Designing a minibinder against an archaeal HIT domain protein

This site poses a mixed chemical problem: phenylalanines and valines, which favor nonpolar partners, lie among charged and polar side chains that are costly to bury without a matching group. Much of the surface is loop, and a small helical binder has to satisfy both kinds of chemistry from a fairly rigid frame.

The target, a HIT domain-containing protein from Archaea: MKIAFSSPSGPDACIFCKIVSRKEASHIIYEDEKHIAFLDAFPFSRGHTLVCPKQHGETIWDMNEAEIAELFKVASRVSRAVVASTGADGFRFVQNNGEAANQVVAHVHVHVIPVKMEDKGKFADRRRFSPEEMGEAAEAIRAEMPKR

The 63-residue starting binder: MSERERQRAMLIYEYRSLTTHLEMFLSSYLSPEQKAEAEREVEEQQAIVVAEYEALGFESTEL

Folding the sequences together gives this model.
């Protein structure tokens, strides 16, 4: 059984697969053999990061349990750097499966969304970030990533 | 992919991301005033995206 999407899918049409292959620009935070993390192009808050498997799978149902566990270990590691670099007081993990759950790109991704107490109950700044702001946010997160 | 098609894809992504952001925010314990403010802000931001989408020559009913 597969979760339905109304838009065309597959690696050739997937913007995240293009980021993995460097055919599309992004602000990469972390990369290993099986995973990549980069800033969301339209962040909920400064430092909002996406953690993805490199292999194309539309939803978490396309992954086995070991792959799911590895993905969330990476997401957890990334979340520490995101929180440290932004001075956030907490963060959200969000992982949506299917268009009905508002999954925008049909490639598994875990949102890491930093939240400050002062922003609790406020719809945070949703403005487009400049390339300079995005570069600065990415560099700050990279500086907090473990070296090994 | 042409620059025009890339711009189209990014506007679609922005529009749908705003919907996701709103839904996530509204799942919190919020006052009716906080919910209404977020709804107004998303509507305003999405209207800007719609105008840009149409300026590229695409049908906003696709969003």
């Amino acid at each position: 059984m597969k979760i339905a999407f109304s838009s065309p899918s597959g690696p050739d049409a997937c913007i995240f697969c293009k980021i993995v292959s460097r055919k599309e620009a992004s602000h990469i935070i972390y990369e290993d053999e099986k995973h990549i993390a980069f800033l969301d192009a339209f962040p909920f808050s400064r430092g909002h990061t996406l953690v993805c498997p490199k292999q194309h799978g539309e939803t978490i149902w396309d992954m086995n349990e070991a792959e799911i566990a590895e993905l969330f270990k990476v997401a957890s590691r990334v979340s520490r750097a995101v929180v440290a670099s932004t001075g956030a007081d907490g963060f959200r993990f969000v992982q949506n499966n299917g268009e009905a759950a508002n999954q925008v790109v049909a490639h598994v991704h875990v949102h890491v969304i930093p939240v400050k107490m002062e922003d609790k109950g406020k719809f945070a700044d949703r403005r487009r970030f400049s390339p300079e702001e995005m570069g600065e946010a990415a560099e700050a997160i990279r500086a907090e990533m473990p070296k090994r | 992919m042409s620059e025009r098609e890339r711009q189209r894809a990014m506007l679609i992504y922005e529009y749908r991301s705003l919907t996701t952001h709103l839904e996530m925010f509204l799942s919190s314990y919020l006052s009716p005033e906080q919910k209404a403010e977020a709804e107004r802000e998303v509507e305003e931001q999405q209207a800007i995206v719609v105008a840009e989408y149409e300026a590229l020559g695409f049908e906003s009913t696709e969003l």

All structures and changes in binding here are computed, and none has been measured. The binder lays its first helix across the site, with its second helix supporting one edge. Each round makes replacements in the template, meaning the best design so far, and is compared with it. Residues belong to the binder unless marked as the target's.

Round 1. With R16K, the binder is predicted to hold the target more firmly. Lysine keeps the positive charge and rests against target V104, as arginine did. Along the first helix, M10 now reaches target A41, and L18 and H21 reach target F42, so the slimmer side chain may let the helix settle better. K16 enters the template.

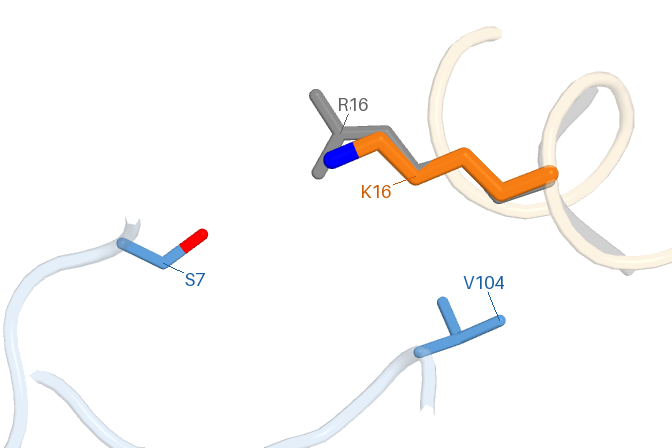
R16K near target S7 and V104, with the old side chain in gray, the new one in orange and target residues in blue. Here and below, any dashes link polar atoms that lie close in one sampled model; the description keeps to bonds found in a majority of the models.

Round 2. When H21N is introduced, the modelled complex is weaker. The histidine ring lies among target F42, F44, F123 and R126, whereas the smaller asparagine reaches only F44 and F123. The likely cost is a less well filled aromatic patch, with nothing here to compensate. H21 stays.

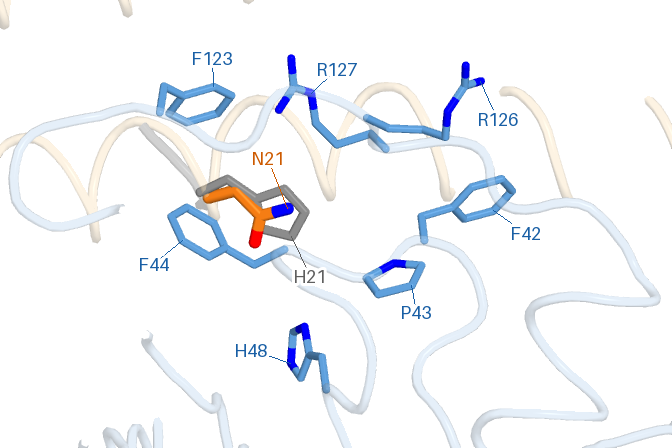
H21N among target F42, F44, F123 and R126.

Round 3. For the Y13H, E14L and L18M variant, predicted binding deteriorates sharply. In the template, Y13 hydrogen-bonds to target D40 and covers target F42, V104 and V105. E14 forms a salt bridge with target R128, which leucine cannot do, and both E14 and L18 touch target F42. The variant has no reliable bound structure, so the damage cannot be traced to one replacement.

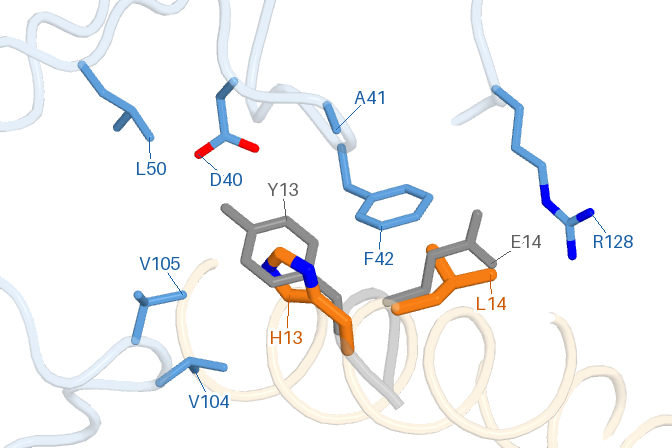
Y13H and E14L near target D40, F42, V104, V105 and R128.

Round 4. The pair E41D and V42L underperforms the template in the prediction. Both positions are on the second helix, facing target F123. Aspartate keeps that contact, but leucine only grazes the ring despite being larger than valine. Q45 gains a hydrogen bond to target R126, while the contacts gained in round 1 disappear, suggesting a small shift of the whole binder. Neither replacement is kept.

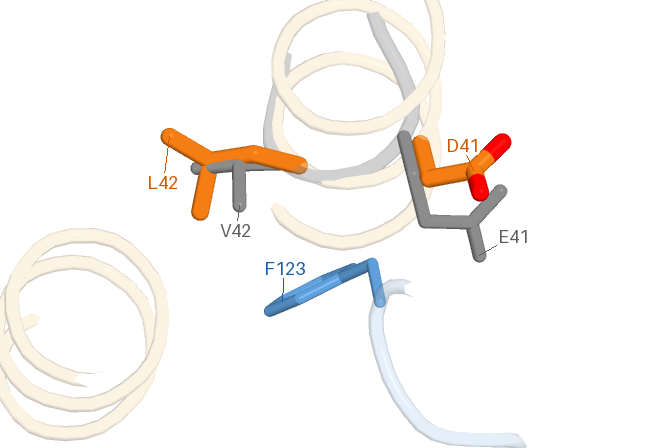
E41D and V42L beside target F123.

Round 5. With M1F and Y13F, the binder is expected to hold the target far less firmly. M1, at the chain's start, only brushes target E24. Phenylalanine at 13 retains the ring but lacks the hydroxyl that bonds to target D40. An unpartnered aspartate beside that ring could be costly, but no dependable pose emerges to check this, and M1F may contribute.

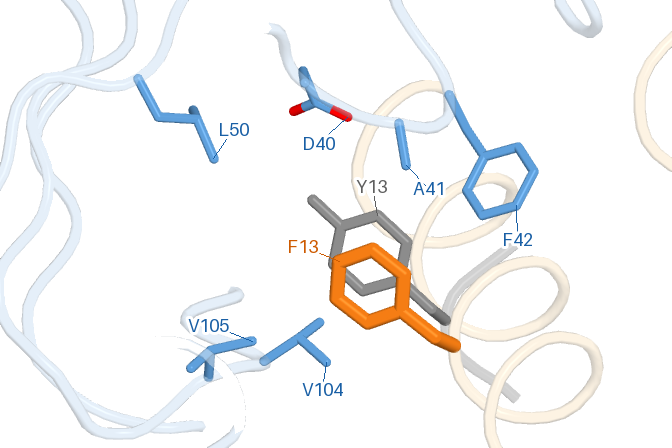
Y13F near target D40, F42, V104 and V105.

Round 6. When E14G and F25Y are introduced, the computed complex is much weaker. Y25 preserves the packing on target G121, K122 and F123 and adds hydrogen bonds to that loop's backbone, although L30 loses target G121. Glycine at 14 gives up the salt bridge to target R128 and most contact with target F42, and it tends to destabilize helices. That makes E14G the likelier cause, though it is not tested alone.

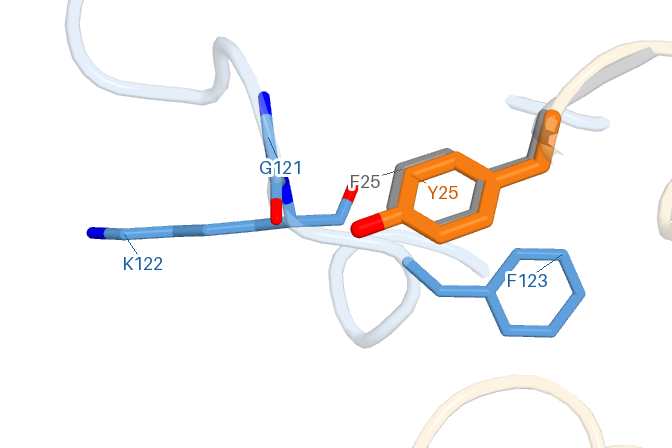
F25Y against target G121, K122 and F123.

Round 7. For the H21M, E23Q and M24L variant, binding probably deteriorates. M21 keeps most of histidine's neighbors but loses target F42, and Q23 lacks the hydrogen bond that E23 makes to target N102. Branched L24 touches target R92 and V94 but misses target F44 and I113, which the longer methionine reaches. S28 also loses its bond to target R92. Any of these could matter, and the template stands.

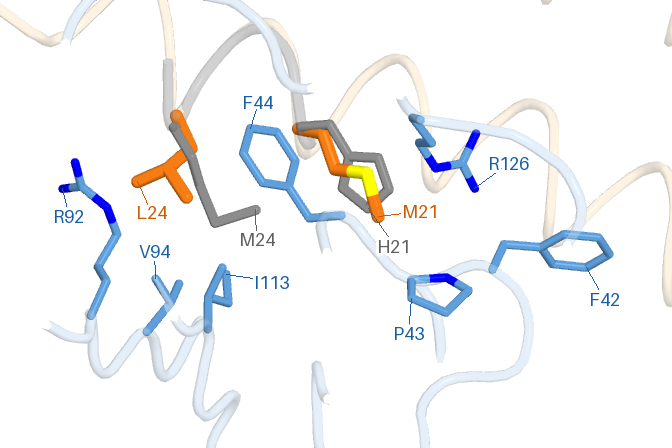
H21M and M24L near target F42, F44, R92, V94 and I113.

Round 8. The combination of T20R and H21N is predicted to outperform the template. Threonine's hydrogen bond to the backbone of target N102 gives way to a long arginine lying against target N102 and H111, and M24 picks up target R92. N21 makes the same reduced contacts as in round 2. Since H21N alone lost ground on this same template, T20R accounts for the recovery, plausibly by reaching farther into the site. Both are carried forward.

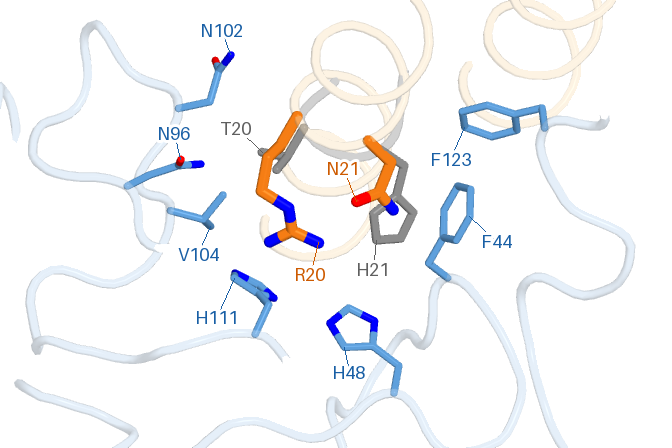
T20R and H21N near target F44, N102, H111 and F123.

Round 9. With E41D alone, the binder holds the target less firmly in the model. The shorter acid still touches target F123. Elsewhere, gains such as F25 on target F44 are set against losses at target D40, A41 and F42. These contacts offer no clear explanation, although aspartate's poorer helix propensity may play a part. E41 stays.

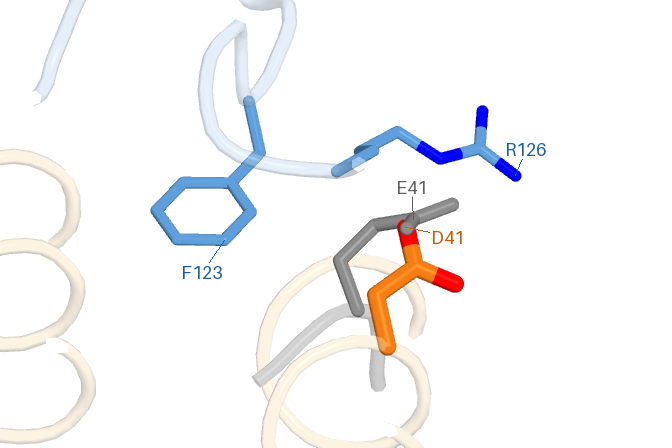
E41D near target F123 and R126.

Round 10. When E23D and Q34E are introduced, the predicted complex is essentially no different. D23 still hydrogen-bonds to target N102, and E34 rests on target G121 as glutamine did. Y13 loses target D40, while it and M10 gain target I15. The conservative replacements seem to preserve their local roles, and the template is unchanged.

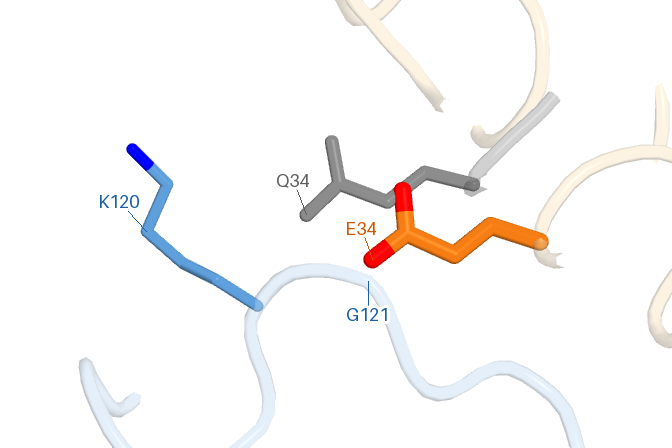
Q34E beside target K120 and G121.

Round 11. For the Y13I variant, binding probably persists about unchanged. Isoleucine cannot hydrogen-bond to target D40, but it keeps target F42, V104 and V105 and adds target I15. Nonpolar packing apparently suffices on this template, so a lost hydroxyl is at best a partial explanation for round 5. Y13 stays for now.

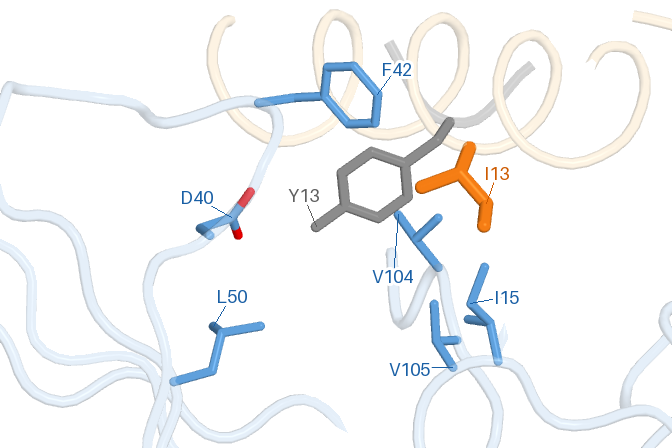
Y13I among target I15, D40, F42, V104 and V105.

Round 12. The set Y13I, L30P and T61S outperforms the template in the calculation. I13 packs as in round 11, and neither P30 nor S61, both in loops, has a lasting target contact. Meanwhile K16 gains a salt bridge to target E99, M10 reaches target I15 and S17 meets target F42. Because Y13I alone was neutral, the gain appears to need one or both loop replacements. Proline might stiffen the turn between the helices, but that is conjecture. All three enter the template.

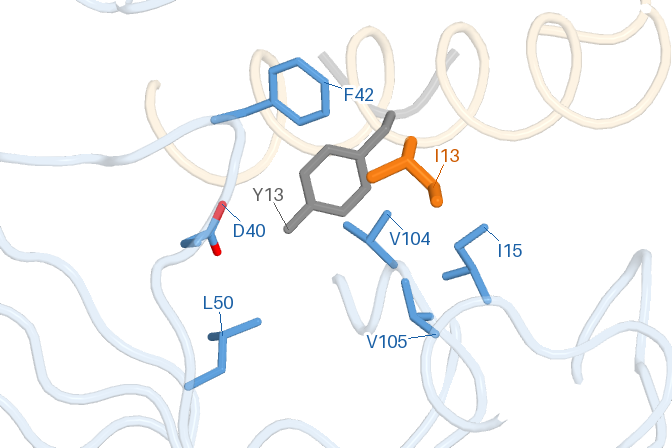
Y13I with target I15, F42, V104 and V105 around it.

Round 13. With E14V and E23Q, the binder is predicted to hold the target far less firmly. Q23 retains the hydrogen bond to target N102. Valine still touches target F42 but cannot pair with target R128, and E52 loses its salt bridge to that arginine too. The evidence points toward position 14, without isolating it. Neither replacement is kept.

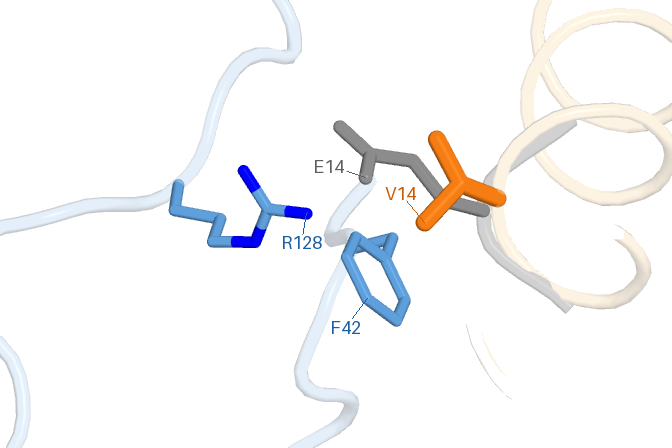
E14V near target F42 and R128.

Round 14. When I13T and E23K are introduced, the modelled complex is weaker. Smaller, polar threonine keeps target F42 and V104 but loses target I15 and V105. Lysine reverses the charge at 23 and touches target N102 without hydrogen-bonding to it. Thinner nonpolar packing and the missing bond are both plausible costs, and I13 and E23 remain.

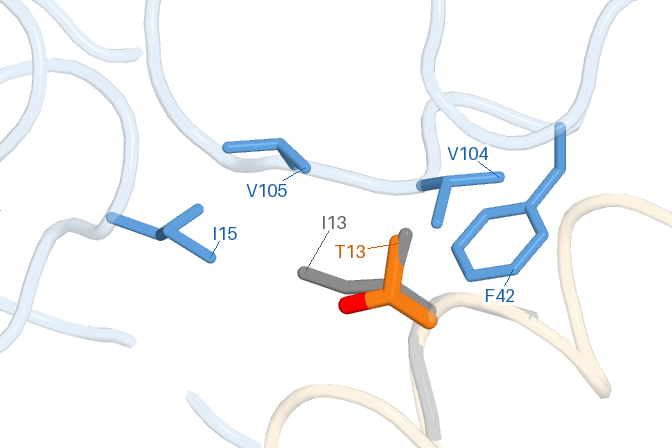
I13T among target I15, F42, V104 and V105.

Round 15. For the L11E, S17K and E41Y variant, expected binding deteriorates severely. In the template, L11 is marginal to target R128, S17 sits against target F42, and E41 lies on target F123. Lysine or tyrosine could crowd those rings, but no trustworthy pose is found, so the cause remains open. The set is dropped.

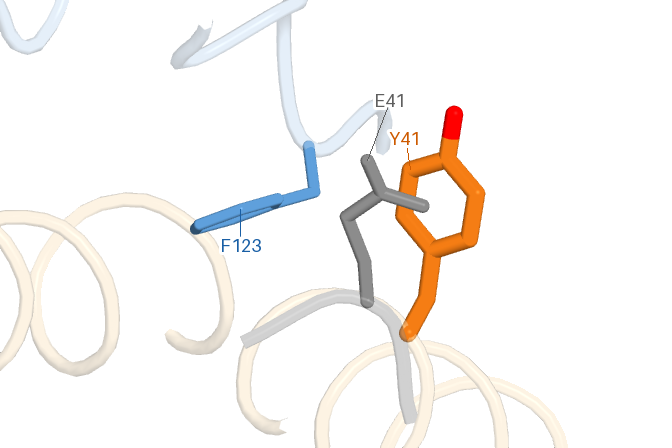
E41Y beside target F123, with the variant laid onto the earlier design's pose.

Round 16. The set R20K, L22H and F25Y is computed to underperform the template. By now R20 forms a salt bridge with target D40 and a hydrogen bond to the backbone of target F42. Lysine makes neither and trades target H111 for V104, suggesting that arginine's broad guanidinium offers more than charge. H22 loses leucine's faint contact with target F123. Y25 again bonds to the backbone of target G121, while K16 loses target E99. The template stands.

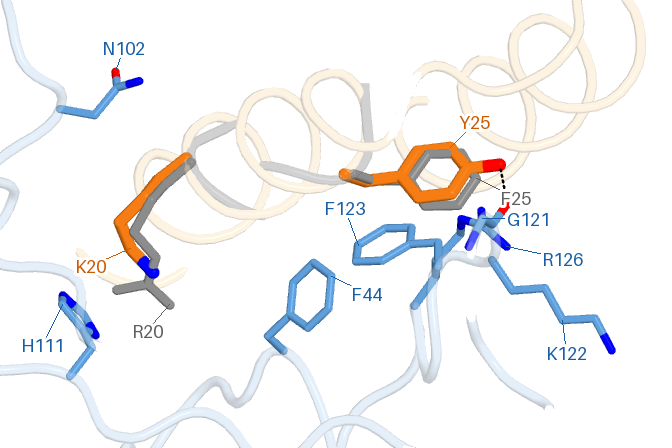
R20K and F25Y near target F44, N102, H111, G121 and F123.

Round 17. With E14D, R20M and F25V, the predicted hold on the target is far weaker. D14 keeps the charge but makes no salt bridge to target R128, presumably for lack of reach. M20 lies against target N102 and H111 but cannot supply arginine's polar bonds. V25 keeps phenylalanine's neighbors with a smaller side chain. The loss cannot be divided among the three.

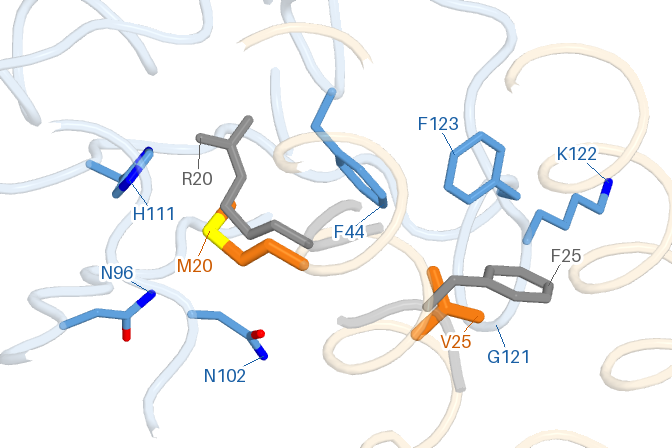
R20M and F25V near target F44, N102, H111 and F123.

The best design is the round 12 template, carrying Y13I, K16 from R16K, T20R, H21N, L30P and T61S. It is predicted to bind far better than the start, with a confidently modelled interface.

Its sequence: MSERERQRAMLIIEYKSLTRNLEMFLSSYPSPEQKAEAEREVEEQQAIVVAEYEALGFESSEL

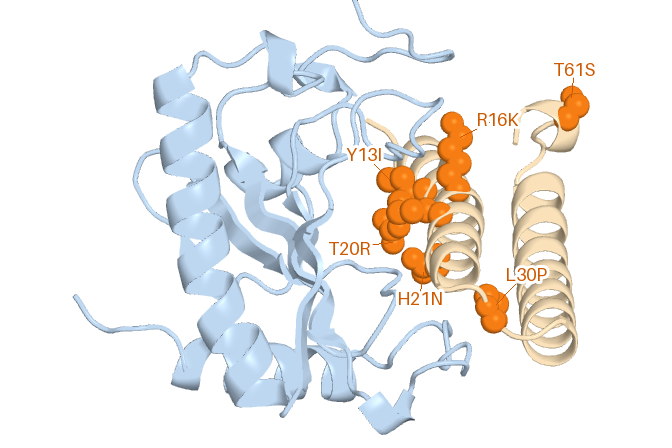
The final complex, with the target in pale blue, the binder in pale orange and side chains that differ from the start as orange spheres.

For this target, the predictions favor a first helix that combines nonpolar packing with long charged side chains. M10 and I13 cover target I15 and F42, with I13 extending to target V104 and V105; tyrosine also serves at 13. Flexible M24 and aromatic F25 cover target F44 and its surroundings, while A38, E41 and V42 on the second helix enclose target F123.

The favored polar partners are arginine at 20 for target D40 and the nearby backbone, lysine at 16 for target E99, glutamate at 14 for target R128, and an acid at 23 for target N102. Asparagine at 21 bonds to the backbone of target F42 and P43, but is favored only alongside R20.

The predictions argue most strongly against replacing E14: every such variant shows a large loss, although each carries other replacements. They also disfavor shortening E41 and, with less certainty because these changes came in groups, giving up R20, putting threonine, histidine or phenylalanine at 13, or adding bulk at 17, 41 and 42.